Side-chain swaps in a nanobody directed at a MYM-type domain-containing protein

The target is a MYM-type domain-containing protein from Acidobacteriota.

Target sequence: MDAGPSNLANPFYRCAGPNCGVQKGSTDRWWLMWTSFGEYNRPLLYLCAWDEEIAQKEGTLHLCGERCAQRLQSQFMGNVRESQFKRTGA

Starting nanobody, numbered sequentially rather than by an antibody scheme: EVQLVESGGGVVQPGRSLRLSCAASGFIFLRYFMHWVRQAPGKGLEWIGNIGSYFNPYYNPSLKSLVTISRDDSTNTLYLQMNSLRAEDTAIYYCARGKNADGNYDYWGKGTLVTVSS

The predicted pose of the binder on its target:
Amino acid sequence: MDAGPSNLANPFYRCAGPNCGVQKGSTDRWWLMWTSFGEYNRPLLYLCAWDEEIAQKEGTLHLCGERCAQRLQSQFMGNVRESQFKRTGA
Amino acid sequence: EVQLVESGGGVVQPGRSLRLSCAASGFIFLRYFMHWVRQAPGKGLEWIGNIGSYFNPYYNPSLKSLVTISRDDSTNTLYLQMNSLRAEDTAIYYCARGKNADGNYDYWGKGTLVTVSS
Repeated sequence: MDAGPSNLANPFYRCAGPNCGVQKGSTDRWWLMWTSFGEYNRPLLYLCAWDEEIAQKEGTLHLCGERCAQRLQSQFMGNVRESQFKRTGA
Repeated sequence: EVQLVESGGGVVQPGRSLRLSCAASGFIFLRYFMHWVRQAPGKGLEWIGNIGSYFNPYYNPSLKSLVTISRDDSTNTLYLQMNSLRAEDTAIYYCARGKNADGNYDYWGKGTLVTVSS
């Protein structure tokens, strides 16, 4: 599927919050979130206020407000705990 | 450089289950939401769902009861479990890399064909 949607960048930002998907307006104040790894592959979650350069980086999540950011943060924290629980024989 | 390779397709009888895999390489897998999308013969693309590392999967509501998406970040592999398959599930199944959860796909696999037929 070489000619599919992956060949075109979406010209606007949409909220990555669960069941959200609202489109960002030019004056909206949004949040950014992304994941990375620290030493020993420790999962890290970053959150910062909107910055256009960061917003354009690959892997960055665009979030319309605190509620959507909190929902994703909660999922992340719970899933990290579950991953650690599985390794210890839950 | 970025590669996505689907596997696990084939001919399967109605009512059966099938698990597809997508092997990813050439990028930091855990930084990306990964998606499953399918295309039935003569039809447009249909989004199945997505999953981000340490985030819950999210599904197309019309398919939610039939599919389960998971990922294994230690092996850079995305999975699609399909249950109670029907003839209308016959399609080419693609994995795709998204910049986020909204379906901005920048790379696609070649797809794997699933044929549901008696």

All structures and binding outcomes described here are predicted, and none is measured.

The first variant combines the binder swaps Y54F, K99L and Y105F. Y54, in CDR2, rests against target P43, F76, N79 and V80, with a backbone hydrogen bond to N79. In CDR3, K99 grazes the target from Q56 to T60, and Y105 grazes target S6 and L8. The combination is predicted to impair binding, so the starting design remains the current lead. The model finds no reliable placement for this binder, and the loss cannot be assigned to any one swap.

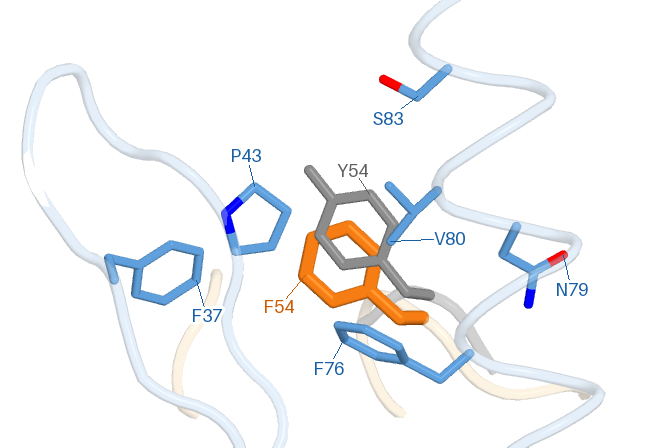
Binder swap Y54F, with the old side chain in gray, the new one in orange, and target residues including P43, F76 and N79 in blue. Here and below, any dashes link polar atoms that lie close in one sampled model; a bond that most other predictions lack is treated as absent in the text.

G52Y places a large aromatic side chain in CDR2, where glycine has no lasting contact with the target. The calculation favors this variant, and it becomes the current lead. Y52 hydrogen-bonds to target T35 and the binder shifts, bringing its F33 against target G59 and its F55 against target M33. Binder Y32 and R97 lose their hydrogen bond and salt bridge to target E58. The ring probably fills space that glycine leaves empty, improving the fit enough to outweigh those losses.

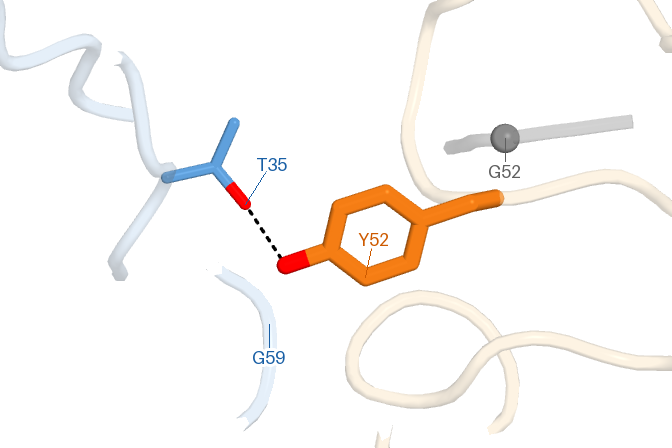
Binder swap G52Y beside target T35 and G59.

D106L replaces a CDR3 aspartate that has no persistent target partner in the current lead. The predicted effect is negative, and the swap is not kept. L106 only brushes target E58, so in this setting the leucine may add exposed hydrophobic surface with little packing in return.

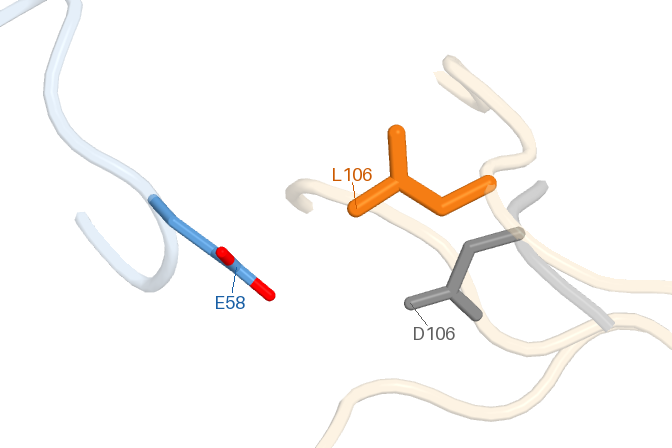
Binder swap D106L with target E58.

Y52H exchanges the CDR2 tyrosine that hydrogen-bonds to target T35 for a smaller, more polar ring. The variant is inferior by the score, and Y52 stays. Histidine makes only glancing contact with T35, and the binder moves, gaining a hydrogen bond between the backbones of its Y54 and target F76. The smaller ring likely fills this site less well.

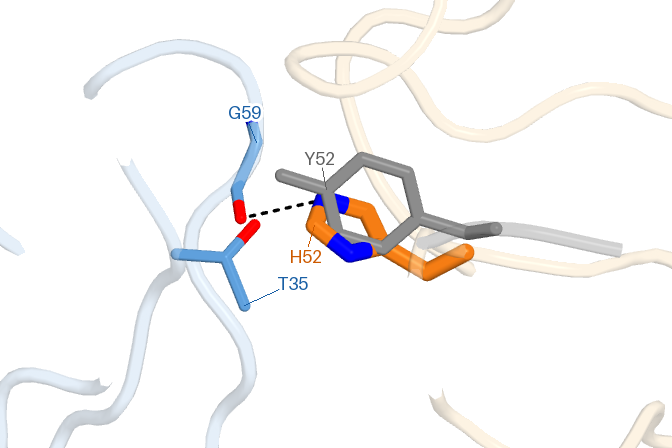
Binder swap Y52H beside target T35 and G59.

Y54S, F55R and Y58M alter CDR2 together. Y54 lies against target P43, F76, N79 and V80, F55 sits among target M33, T35, L45, L61, L72 and F76, and Y58 hydrogen-bonds to the backbone of target A16. By the model, this variant is far less likely to bind, and it is dropped. No dependable complex emerges. Removing rings from a largely hydrophobic surface and putting a charge there is a plausible cause, although the individual effects are not separated.

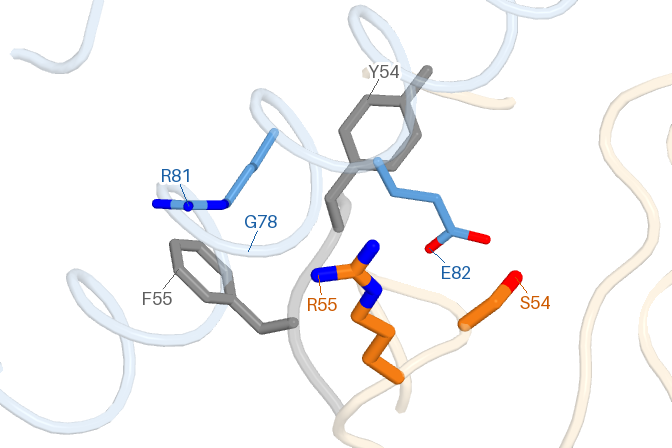
Binder swaps F55R and Y54S near target G78, R81 and E82, with the old binder overlaid on the new pose.

D102S removes a negative charge from CDR3, at a position that lightly touches target F12. The score is essentially unchanged, and the current lead keeps D102. Serine finds no consistent partner, which suggests that neither short side chain contributes much here.

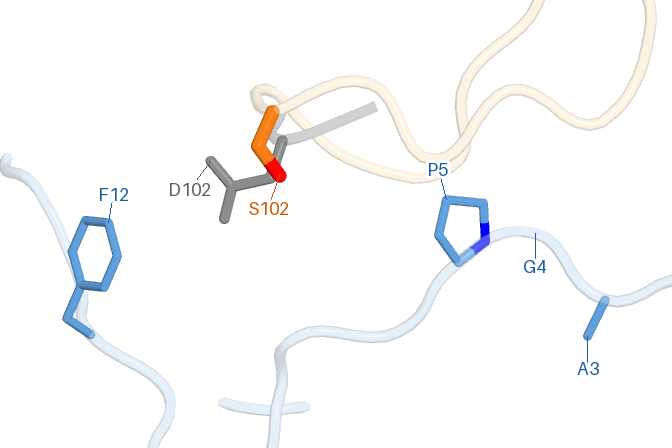
Binder swap D102S with target A3, G4, P5 and F12.

The next variant joins L30V in CDR1 with Y52L and S53E in CDR2. L30 leans on target F37, Y52 hydrogen-bonds to target T35, and S53 skims target T35 and F76. The calculation strongly disfavors the set, and none of it is retained. V30 still meets F37 and L52 reaches target L61, but E53 has no stable contact. The binder repositions, its F33 meeting target T60 and its N100 meeting target H62, while its N56 loses a hydrogen bond to target N79. Both the missing ring and an unpaired charge near hydrophobic surface could contribute.

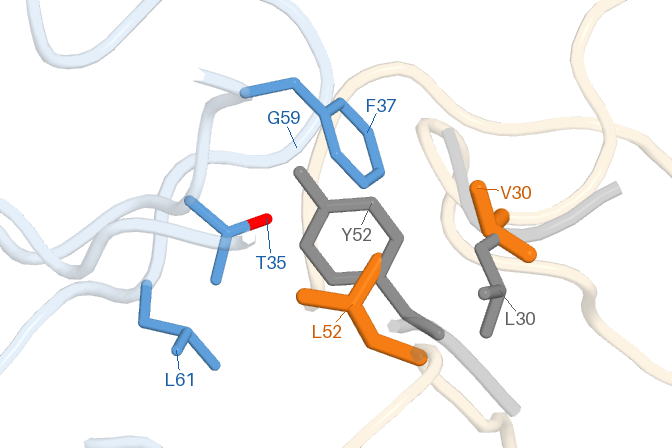
Binder swaps Y52L and L30V with target T35, F37, G59 and L61.

N100S shortens a CDR3 residue in marginal contact with target G59. The predicted effect is about neutral, and N100 remains. Serine makes no sustained contact, so there seems to be little at stake at this position in the current lead.

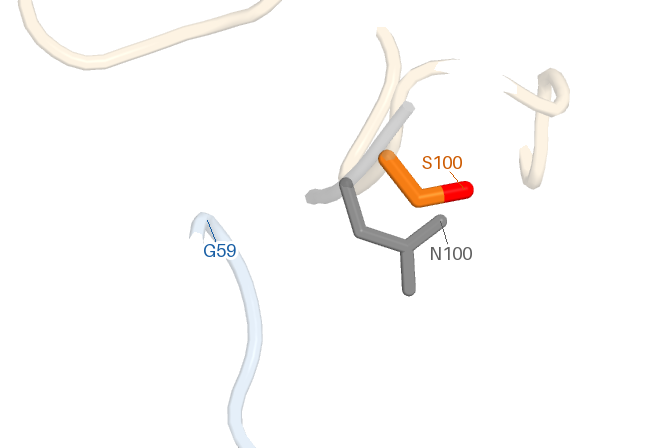
Binder swap N100S near target G59.

Y52F removes the hydroxyl from the CDR2 tyrosine that hydrogen-bonds to target T35. The variant is about as likely to bind, by the model, and the current lead keeps tyrosine. F52 loses the hydrogen bond and only grazes target T35 and G59. Taken with the glycine and histidine results, this implies that the bulk of a six-membered aromatic ring matters more than the bond.

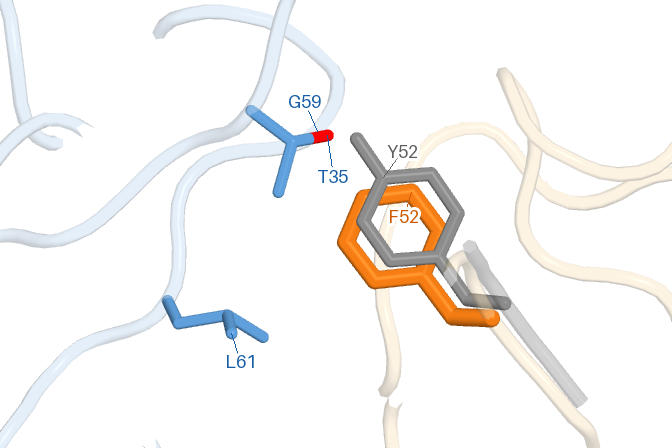
Binder swap Y52F with target T35, G59 and L61.

Y58Q puts a flexible amide in place of the CDR2 tyrosine that hydrogen-bonds to the backbone of target A16. The swap is predicted to improve binding and joins G52Y in the current lead. Binder Q58 makes the same backbone bond, so the contacts do not explain the gain. Glutamine may simply supply that bond with less bulk to accommodate.

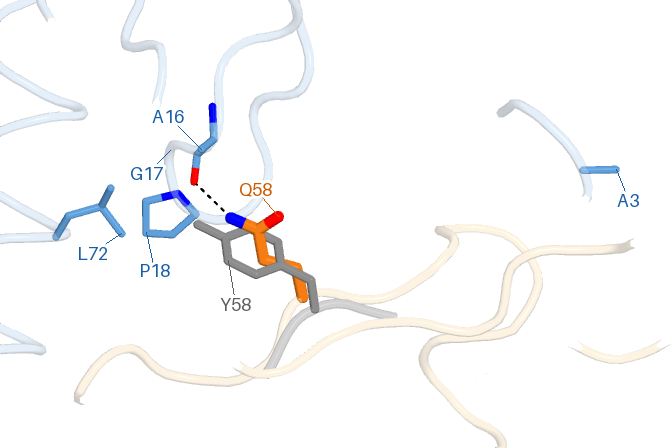
Binder swap Y58Q with target residues including A16, G17 and P18.

R31W changes a CDR1 arginine that lies against target F37 and hydrogen-bonds to target N41. The calculation disfavors it, and the current lead stands. Tryptophan preserves the F37 contact but not the bond to N41. A bulky, rigid ring may suit this partly polar site less well than a flexible chain with a charged tip.

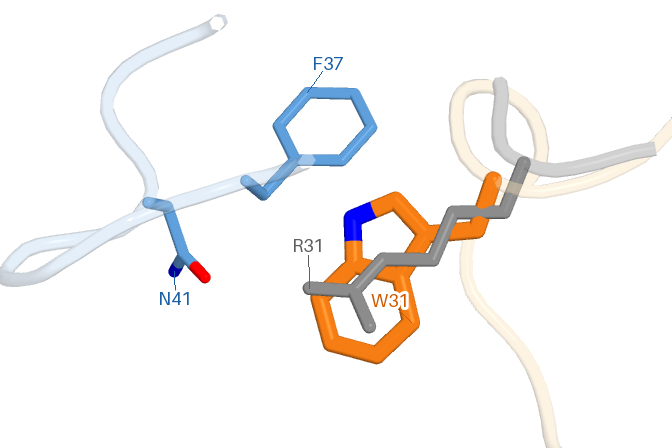
Binder swap R31W beside target F37 and N41.

Y54Q replaces the CDR2 residue that covers target P43, F76, N79 and V80 and forms a backbone hydrogen bond to N79. It is predicted to impair binding severely and is discarded. The model can no longer settle the binder on the target. Because the swap is made alone, it points to Y54 as an anchor, probably because glutamine cannot reproduce the ring's broad contact with mostly nonpolar residues.

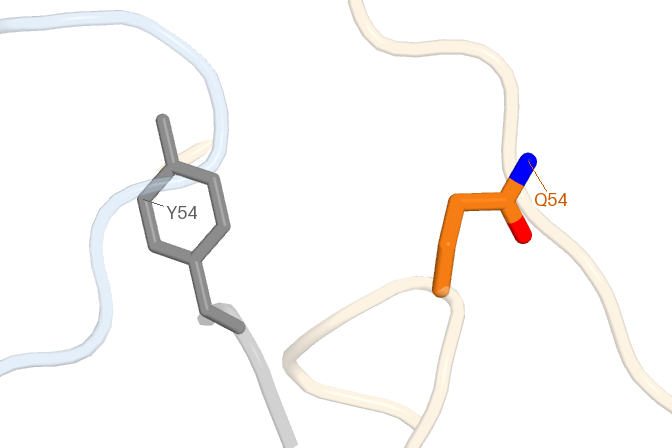
Binder swap Y54Q, with the old binder overlaid on the new pose and no target residue near enough to draw.

D106L is now made in the current lead carrying Y58Q, where the CDR3 aspartate has no regular target contact. The variant is far superior by the score and becomes the current lead. L106 packs against target E58, as does binder Y32, while binder Y52 and S53 settle onto target G59 and T35, respectively. Leucine can cover the aliphatic part of a glutamate without the repulsion an aspartate would bring. The earlier, disfavored D106L variant differs only at binder position 58, so the benefit appears to depend on how the rest of the binder is seated.

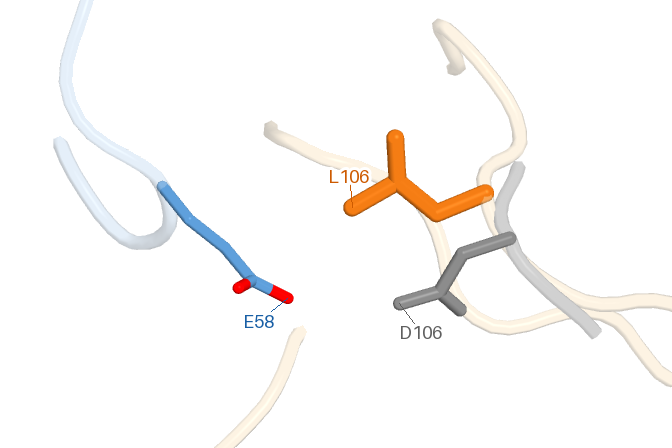
Binder swap D106L with target E58.

K99H alters a CDR3 lysine that runs along target Q56, K57 and E58. It hydrogen-bonds to both the side chain and backbone of Q56, and its own backbone pairs with that of target G59. The predicted effect is negative, so K99 stays. Histidine keeps only the Q56 backbone bond and the E58 contact. The binder also shifts, breaking the bond from its Q58 to target A16 and parting its N100 from target H62. Lysine's length and flexibility probably let it follow this stretch more closely.

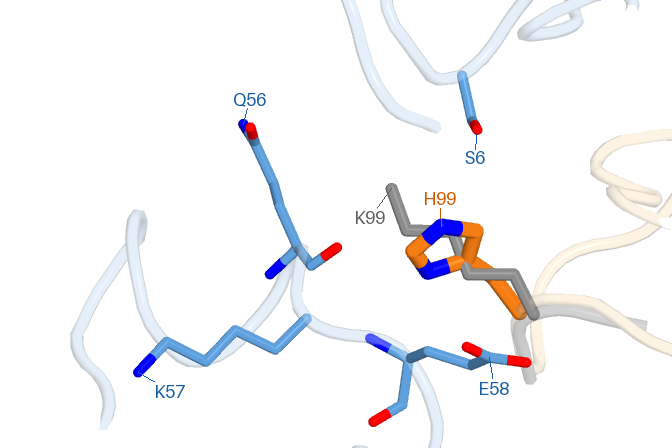
Binder swap K99H with target S6, Q56, K57 and E58.

F33I substitutes a branched aliphatic side chain for the CDR1 ring resting on target G59 and L61. By the model, this variant is less likely to bind, and it is not adopted. I33 reaches G59 but not L61. As the binder moves, its Y52 gains packing against target T35, but its S53 loses both packing and a hydrogen bond there, and its F55 leaves target L45. In this background, the smaller residue appears to unsettle the neighboring CDR2 contacts.

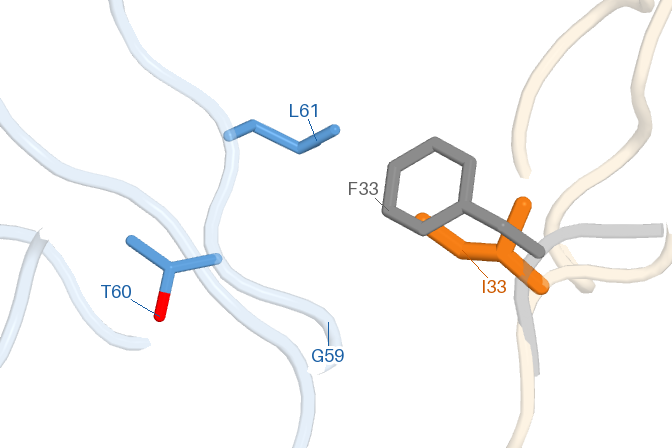
Binder swap F33I beside target G59, T60 and L61.

Another variant combines R31E and F33I in CDR1 with D102E in CDR3. R31 contacts target F37 and N41, F33 contacts target G59 and L61, and D102 lies loosely beside target F12, Y13, R14 and H62. The calculation favors the combination, and all three swaps enter the current lead. E31 retains F37 and I33 retains G59, while E102 packs against target Y13 and R14 and hydrogen-bonds to H62 and the R14 backbone. Binder Y52 and K99 lose their bonds to the side chains of target T35 and Q56, respectively. The longer reach of E102 is a plausible source of the gain, given that F33I alone is disfavored, but no variant isolates D102E or R31E.

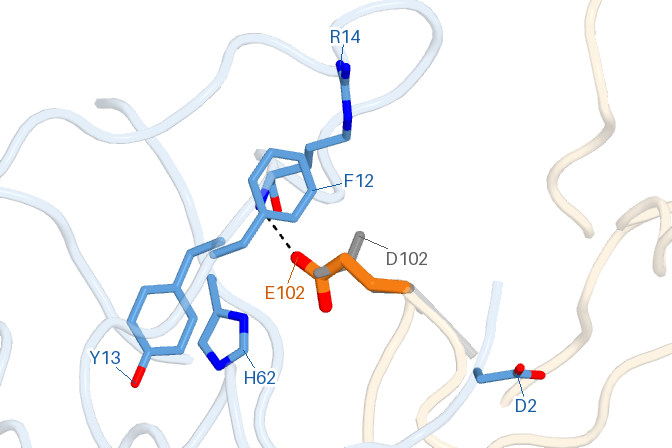
Binder swap D102E with target residues including Y13, R14 and H62.

F55L changes the CDR2 ring nestled among target M33, T35, L45, L61, L72 and F76. The variant is far inferior by the score, and F55 is kept. Leucine reaches only L72 and F76. In the shifted complex, binder Y52 moves from target G59 to T35, and binder G98 gains a backbone bond to target E58. Binder W47 loses target M1, and binder K99 loses its bond to the target Q56 backbone. Hydrophobic character alone seems insufficient for a site this broad.

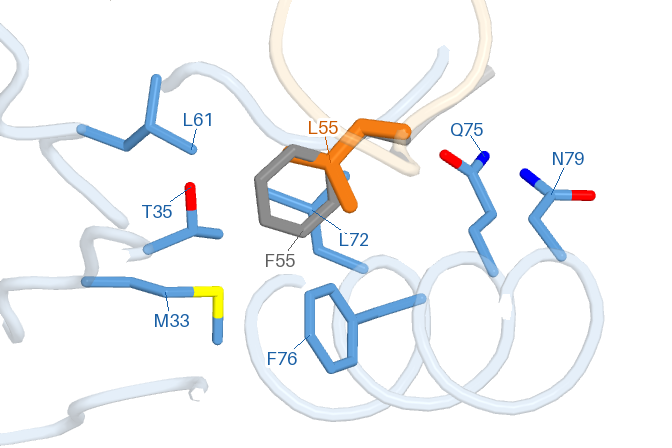
Binder swap F55L among target residues including M33, L61, L72 and F76.

The best design overall carries R31E, F33I, G52Y, Y58Q, D102E and D106L. It is far superior to the starting nanobody by the score, and its interface is predicted with confidence.

Final sequence: EVQLVESGGGVVQPGRSLRLSCAASGFIFLEYIMHWVRQAPGKGLEWIGNIYSYFNPQYNPSLKSLVTISRDDSTNTLYLQMNSLRAEDTAIYYCARGKNAEGNYLYWGKGTLVTVSS

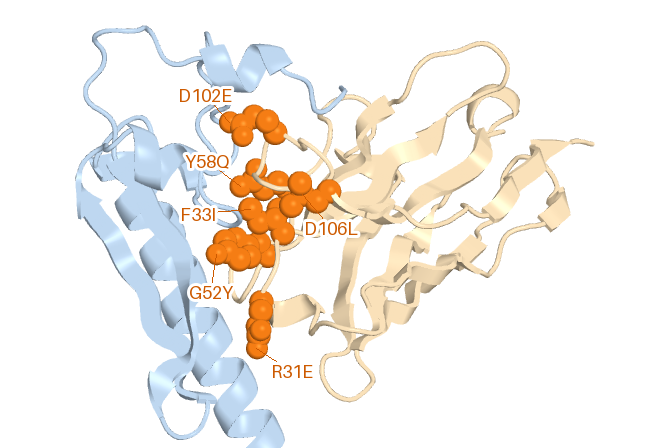
The whole final complex, with the target in pale blue, the binder in pale orange, and side chains that differ from the start as orange spheres.

For this target, the predictions favor an aromatic core in CDR2. Binder F55 spans the hydrophobic surface around target M33, L45, L61, L72 and F76, and binder Y54 covers the adjoining patch at target P43, F76 and V80. Binder position 52 prefers tyrosine or phenylalanine beside target T35 and G59. Polar binder residues border this core, with S53 bonding to target T35, N56 to target Q75 and N79, and Q58 to the backbone of target A16.

In CDR3, the predictions favor a long, flexible lysine at 99 along target Q56 to G59, and leucine at 106 against target E58 once binder Q58 is present. Glutamate at binder position 102, reaching target Y13, R14 and H62, is favored as part of a set with E31 and I33 in CDR1. The model argues against replacing the binder's rings at 54 and 55 with non-aromatic side chains, against histidine at 52 or 99, and against tryptophan at 31. It also cautions against carrying D106L or F33I into a new background unchecked, since each appears in both a favored and a disfavored variant.